An arginine stands beside a glycine-rich loop at the centre of this site, a positive charge next to a stretch of chain with almost no side chains of its own. The target is an oxidoreductase-like protein from Microbacterium, and the binder is a 65-residue minibinder. Nothing described here was made or tested in a laboratory; structures and binding effects alike are computed.

Target sequence: MEHTEALRVGIVGAGGIAAPHIEGWLALGAEVSILRRTGTDALAANYGITIIDDLDELIERAEIVDIISPTSTHPEIAHRAFAMGRHVVCEKPLAVTAAAAAEIAQEAADAGLRLFPAHVVRYFEGYQRLHEQLPAVGALLELTFRRTVAAPASAWFYAQDAGGGLIRDLMIHDFDQALWLAGPVIEVAATQDPPAVDGQVQPPVSAHVTLTHANGAISHVQADWFGNDTDLRSQAEIVGTTGSLRFDTANSAGQREGYLPPASAIDPYQAQLADFVDALRSGRPARVTPEDGVAAVRLVDAAYESLAAGRPVLL

Starting binder sequence: MEEKYFKIFVYRDEDGEIQLIASLNEGGKYKFAFRGRVNEKRVQKVIDFAKENKYTLDINELEEL

Folding the sequences together gives this model.
Amino acid sequence: MEHTEALRVGIVGAGGIAAPHIEGWLALGAEVSILRRTGTDALAANYGITIIDDLDELIERAEIVDIISPTSTHPEIAHRAFAMGRHVVCEKPLAVTAAAAAEIAQEAADAGLRLFPAHVVRYFEGYQRLHEQLPAVGALLELTFRRTVAAPASAWFYAQDAGGGLIRDLMIHDFDQALWLAGPVIEVAATQDPPAVDGQVQPPVSAHVTLTHANGAISHVQADWFGNDTDLRSQAEIVGTTGSLRFDTANSAGQREGYLPPASAIDPYQAQLADFVDALRSGRPARVTPEDGVAAVRLVDAAYESLAAGRPVLL
Amino acid sequence: MEEKYFKIFVYRDEDGEIQLIASLNEGGKYKFAFRGRVNEKRVQKVIDFAKENKYTLDINELEEL
């Protein structure tokens, strides 16, 4: 009888996304280790996972390195994992800039290793259903996305050079959706109110970005960082020549207030990781490719260029 | 031998934020239920959800943070 040994995963990062990733890996039967950081003692006690003090030891024990630390740290950790012959799952944004994101993707390709950008919104049931039902709307005309959350507490989220920023950190989810649903973008126009001051985002803040797709469709993307009592809300509307589709977390059965999934829902973090593991084992592409991760960051770069120039940016 | 329980876990993350994680554990496997920054409204929603679905509750350490 053949034994299948547990997949060994090493996690780098202990922020708010750590528990979903840990739970997702454990649900897949993975053997999970985590690099020591503030907060890892509580996570390890709760989940029964191993803390490792040294990054190279963590990587050496792992088959997959799961990078969920702040964005500015992604390139160095990914480079280290690839240099040691390990596959990488990397949280969005893949890197602070498109150039850095492209370098990560190129390094994986050159080493014959897999890179899985964690654009988890593709695995949320509502967004997955929009994608599945898309043919019913005919030719795409207009897409609208809005995402609203409480502004984060940690200062690094507000510093655009440290991998923060409303557009880079939050809006990128809907850039990925626009690319996934409507395809390549040829023009980006951005506004943000209030503007950043000395590179620091000033919540409460909203950003609006218009994406012109190569096929002629227009995406309108809005993101908001509001007060601490703001619940997550995400909305999409897709309008085509023969119909429209809508999704709004406020209107979901059993999730009207935005945090409880339907009882039958598959956890999107688990679904994402399952897709990546299956892609690794079969050799097939995952639903999110390295090129998808780079493209999303390229839209972020273009949006910030548009803000600085006060005009649209052509891609 | 079903080990189904609904665990509420609260902790301070590396960014200094207080996170609420509510997860269904079924025989050592985790299912997503509820995640996000803690507040009293969200804690009550998780408790109500568990009661509606008749899950056993294991409430860890909300007041310790």

The arginine is the target's R37, and the loop runs through the target's G13, A14, G15 and G16. The binder's E14 reached both, forming a salt bridge with R37 and hydrogen bonds with the loop's backbone. Beside them lay a patch formed by the target's A42, L43, N46 and Y47, and further off a loop from E257 to A265. The starting design was the first baseline. Each variant was compared with the baseline of its moment, and replaced it only if predicted to be better.

## F9Y with R42N

Two substitutions were made together. The binder's F9, on its first strand, packed against the target's A42, L43, N46 and Y47. The binder's R42, on the helix, made only slight contact with the target's T230 and D231. For the binder in complex with the target, the pair was predicted to be an affinity-reducing change, and the baseline stood. Y9 kept only N46, and N42 had no lasting contact. The added hydroxyl may suit this largely nonpolar patch poorly, though the pair leaves the blame unassigned.

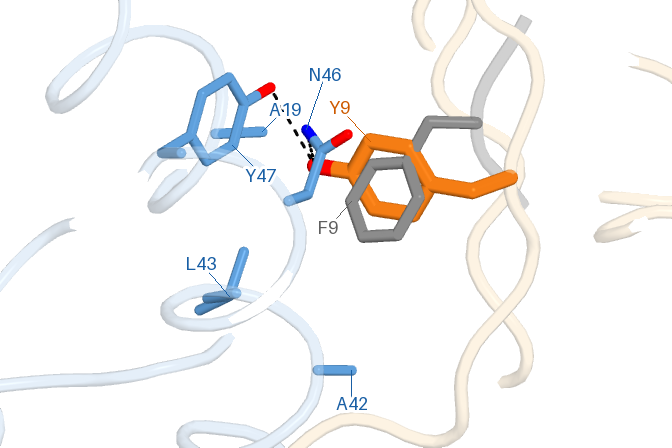
F9Y in close-up, with the old side chain in gray, the new one in orange and the target's A19, A42, L43, N46 and Y47 in blue. These views use one predicted model apiece and draw its polar contacts as dashes; the discussion ignores those that don't recur across predictions.

## F9M with I21A

Here F9 became methionine while the binder's I21, on the second strand, became alanine. F9 had the same four neighbors as before, and I21 packed against the target's A19. This variant was probably looser than the baseline, by prediction, and was not carried forward. The model settled on no reliable placement for either new side chain, so contacts cannot explain the result. A likely factor is lost nonpolar bulk at position 21 or the lost aromatic ring at position 9.

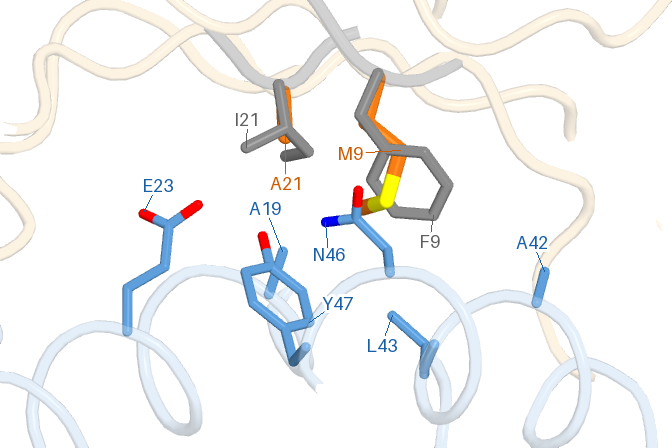
F9M and I21A beside the target's A19, E23, A42, L43, N46 and Y47.

## F9Q with Y11D

Both substitutions fell on the first strand. F9 filled the patch already described; the binder's Y11 packed on the target's L43 and formed a hydrogen bond to the backbone of G15. The modeled complex suggested that F9Q with Y11D loosened binding by a wide margin, and the baseline was kept. Neither new residue was placed reliably. Replacing two aromatic rings with polar or charged groups probably cost nonpolar contact, but the two effects cannot be separated.

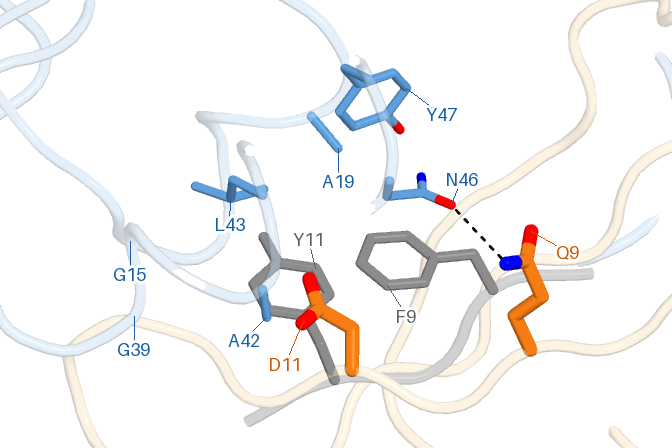
Y11D and F9Q beside the target's G15, A19, G39, A42, L43, N46 and Y47.

## R35Q

The binder's R35, on the third strand, packed on the target's P20 and formed salt bridges with E23 and D267. After R35Q, the binder was predicted to hold on to the target about as tightly as the baseline did, so the baseline did not change. Q35 packed on P20 and L260 without either salt bridge. The modeled pose shifted, and the binder's Y30 gained a hydrogen bond to D267, which may have made up for part of the loss.

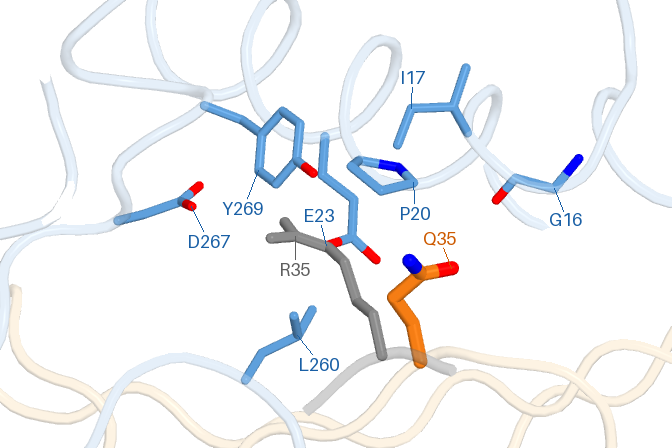
R35Q beside the target's G16, I17, P20, E23, L260, D267 and Y269.

## E17Y with F49M

The binder's E17, on the second strand, packed on the target's A153 and formed a hydrogen bond to its backbone. The binder's F49, on the helix, packed on the target's L260. Under both substitutions, the interface was expected to become weaker, and neither was retained. The model gave no dependable position for Y17 or M49. Tyrosine is bulkier than glutamate and lacks its charge, while methionine lacks an aromatic ring; which change mattered remains open.

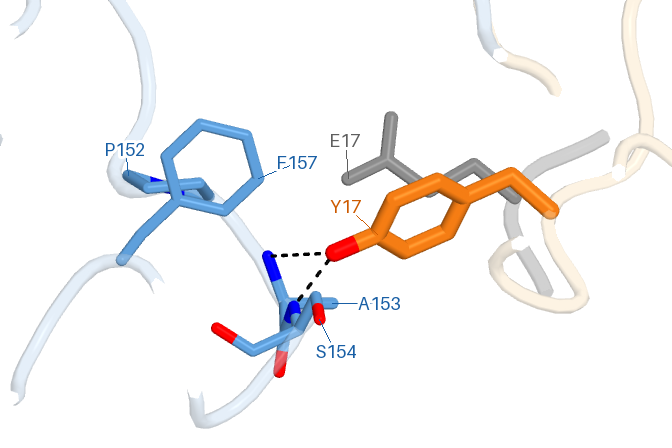
E17Y beside the target's P152, A153, S154 and F157.

## D13Q

The binder's D13, near the end of the first strand, packed on the target's G15 and formed a hydrogen bond to the backbone of G16. For the binder in complex with the target, D13Q was predicted to be an affinity-reducing change, and the baseline remained in place. Q13 had no reliably modeled position. Glutamine can still form hydrogen bonds, so the likelier problem is its greater length or its missing negative charge.

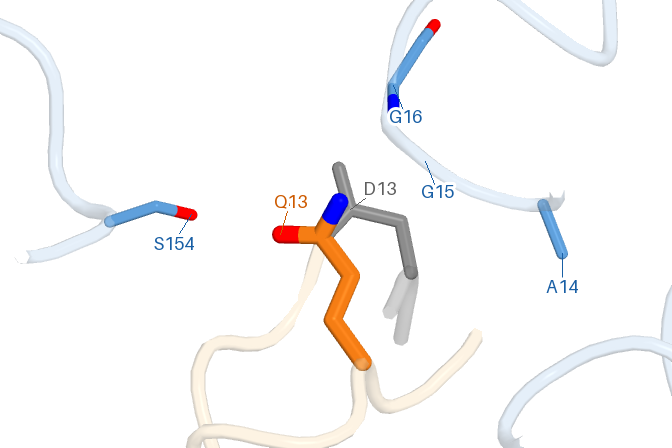
D13Q beside the target's A14, G15, G16 and S154.

## K31R with V46S

The binder's K31, on the third strand, and V46, on the helix, had no lasting contact with the target. With K31R and V46S together, the binder was probably tighter than the baseline, and by a wide predicted margin. Both substitutions were carried forward into a new baseline. R31 packed on the target's L260 and A263 and formed a hydrogen bond to the backbone of P261; S46 formed one to Y259. These new contacts plausibly contributed, but the pair does not show how much each was worth.

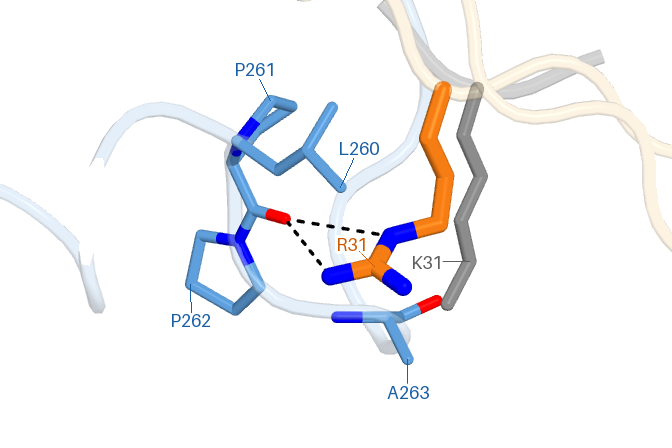
K31R beside the target's L260, P261, P262 and A263, with the old binder laid onto the new pose.

## E14Q with K45H

In the new baseline, the binder's E14 packed on the target's G13, A14, G15, R37 and T38. Its backbone bonded with the backbones of A14 and T38, while its side chain bonded to those of A14 and G15 and formed the salt bridge with R37. The binder's K45, on the helix, packed on the target's Y259. The modeled complex suggested that the two substitutions did not change binding, and the baseline stayed as it was. Q14 lost contact with R37 but kept every hydrogen bond, and H45 still packed on Y259. The retained bonds may explain the small effect.

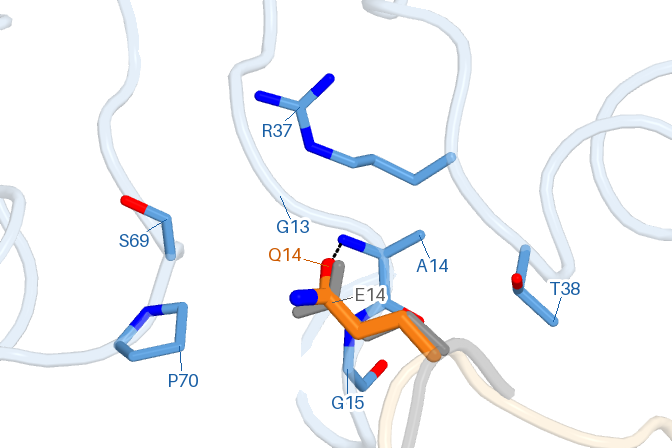
E14Q beside the target's G13, A14, G15, R37, T38, S69 and P70.

## F6Y with F9V

The binder's F6, on the first strand, only grazed the target's Y259 and L260, while F9 packed on L43, N46 and Y47. After F6Y and F9V, the binder was predicted to hold on to the target far more loosely than the baseline did, and neither was kept. Y6 had no steady contact, and V9 made only a slight one with N46. Valine is smaller than phenylalanine and has no ring, so it probably filled the patch less well, though F6Y may have contributed.

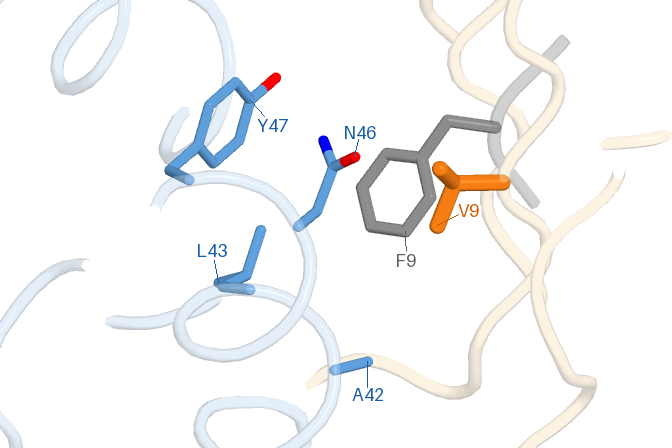
F9V beside the target's A42, L43, N46 and Y47.

## E14K with K45D

Both substitutions reversed a charge. E14 had the loop contacts and the salt bridge with the target's R37 just described, and K45 packed on Y259. Under E14K and K45D, the interface was expected to become much weaker, and the baseline was retained. K14 kept one backbone bond with A14 and packed on A14, G15 and P70; D45 had only faint contact with R256 and Y259. Putting a positive charge near the target's R37 is a plausible cause, but the shared result does not isolate it.

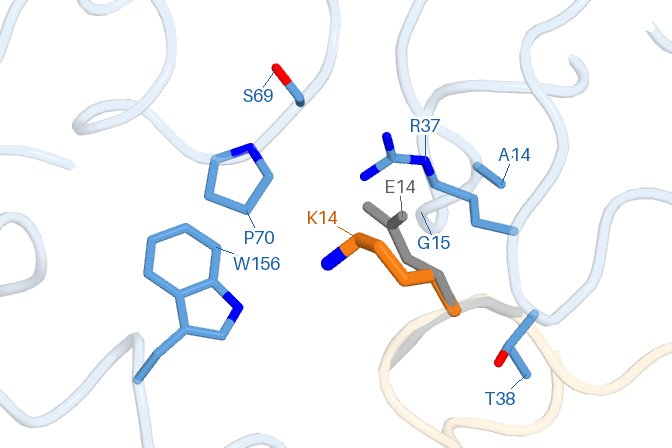
E14K beside the target's A14, G15, R37, T38, S69, P70 and W156.

## D13L

D13 still packed on the target's G15 and bonded to the backbone of G16 when leucine was tried in its place. For the binder in complex with the target, D13L was predicted to be a strongly affinity-reducing change, and D13 stayed. L13 was not placed reliably. Leucine's side chain has no charge and cannot form a hydrogen bond, which probably explains the loss.

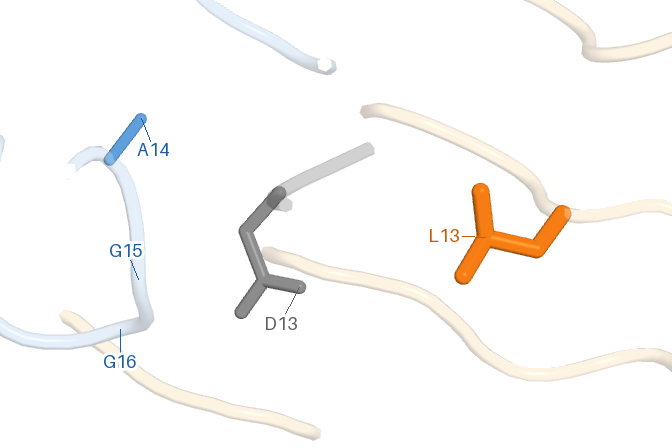
D13L beside the target's A14, G15 and G16, with the variant laid onto the earlier design's pose.

## R35K

In this baseline, the binder's R35 packed on the target's P20 and Y269 and kept its salt bridges with E23 and D267. R35K was probably looser than the baseline, by prediction, and was set aside. K35 kept P20 and the D267 salt bridge but lost E23 and Y269. Those losses alone do not explain the result, because the earlier R35Q lost both salt bridges and came out about even, albeit against a different baseline.

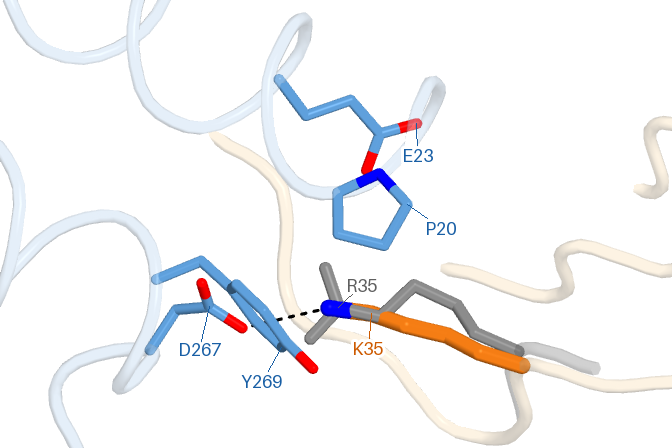
R35K beside the target's P20, E23, D267 and Y269.

## R37S

The binder's own R37, on the third strand, formed a hydrogen bond to the backbone of the target's A151 and packed on P152. The modeled complex suggested that R37S loosened binding, and the arginine was kept. S37 had no lasting contact with the target. Serine is probably too short to replace arginine's reach here.

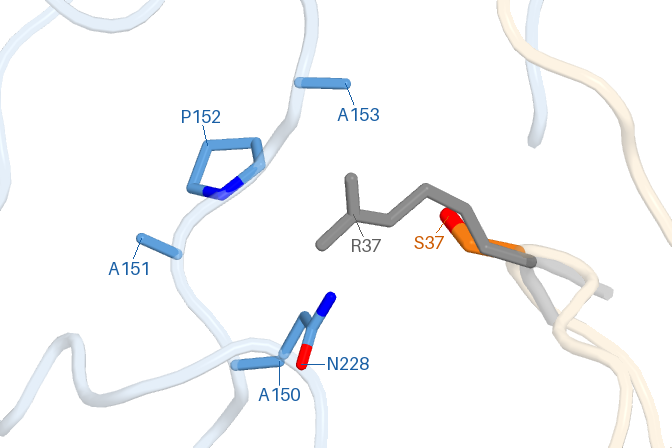
R37S beside the target's A150, A151, P152, A153 and N228.

## A33L

The binder's A33, on the third strand, packed on the target's Y259. After A33L, the binder was predicted to hold on to the target more tightly than the baseline did, and the substitution was carried forward. L33 packed on G258, Y259 and L260, and its backbone bonded with that of G258. The larger nonpolar side chain probably covered more of this loop.

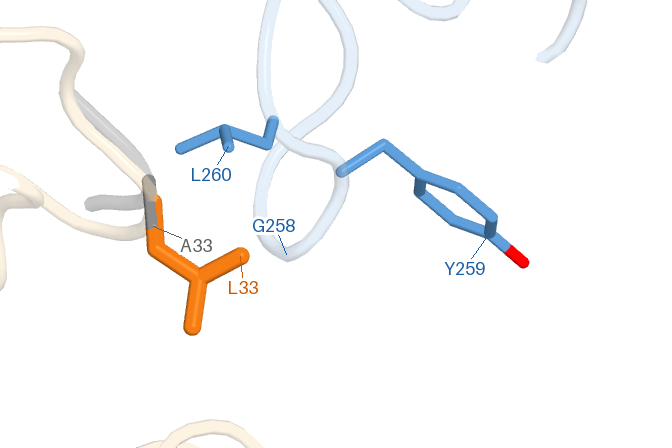
A33L beside the target's G258, Y259 and L260.

The best design overall therefore carries K31R, V46S and A33L, and it was predicted to bind far better than the starting design.

Final binder sequence: MEEKYFKIFVYRDEDGEIQLIASLNEGGKYRFLFRGRVNEKRVQKSIDFAKENKYTLDINELEEL

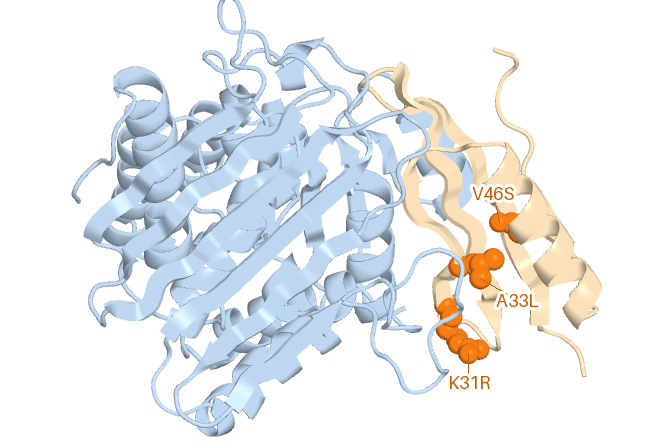
The whole final complex, with the target in pale blue, the binder in pale orange and the side chains that differ from the start as orange spheres.

## What this target wants from a binder

The predictions favor phenylalanine at binder position 9, against the target's A42, L43, N46 and Y47. Tyrosine, methionine, glutamine and valine all fared worse there, though always alongside a second substitution. Position 13 favors a short, acidic aspartate beside G15 and G16; glutamine and, more severely, leucine lost ground when tried alone.

At position 14, the hydrogen bonds to the glycine-rich loop appear to matter more than the salt bridge with the target's R37. Glutamine was tolerated, while lysine is best avoided, with the caution that both were tested in pairs. Position 37 favors arginine over serine. Position 35 is less settled: arginine is the safer choice, but its salt bridges do not account for both variants.

The loop around the target's G258 to A263 rewards added contact. Leucine at position 33 helped on its own; arginine at 31 and serine at 46 helped together. What to avoid, then, is polarity or lost bulk at position 9, loss of the acid at 13, and positive charge at 14.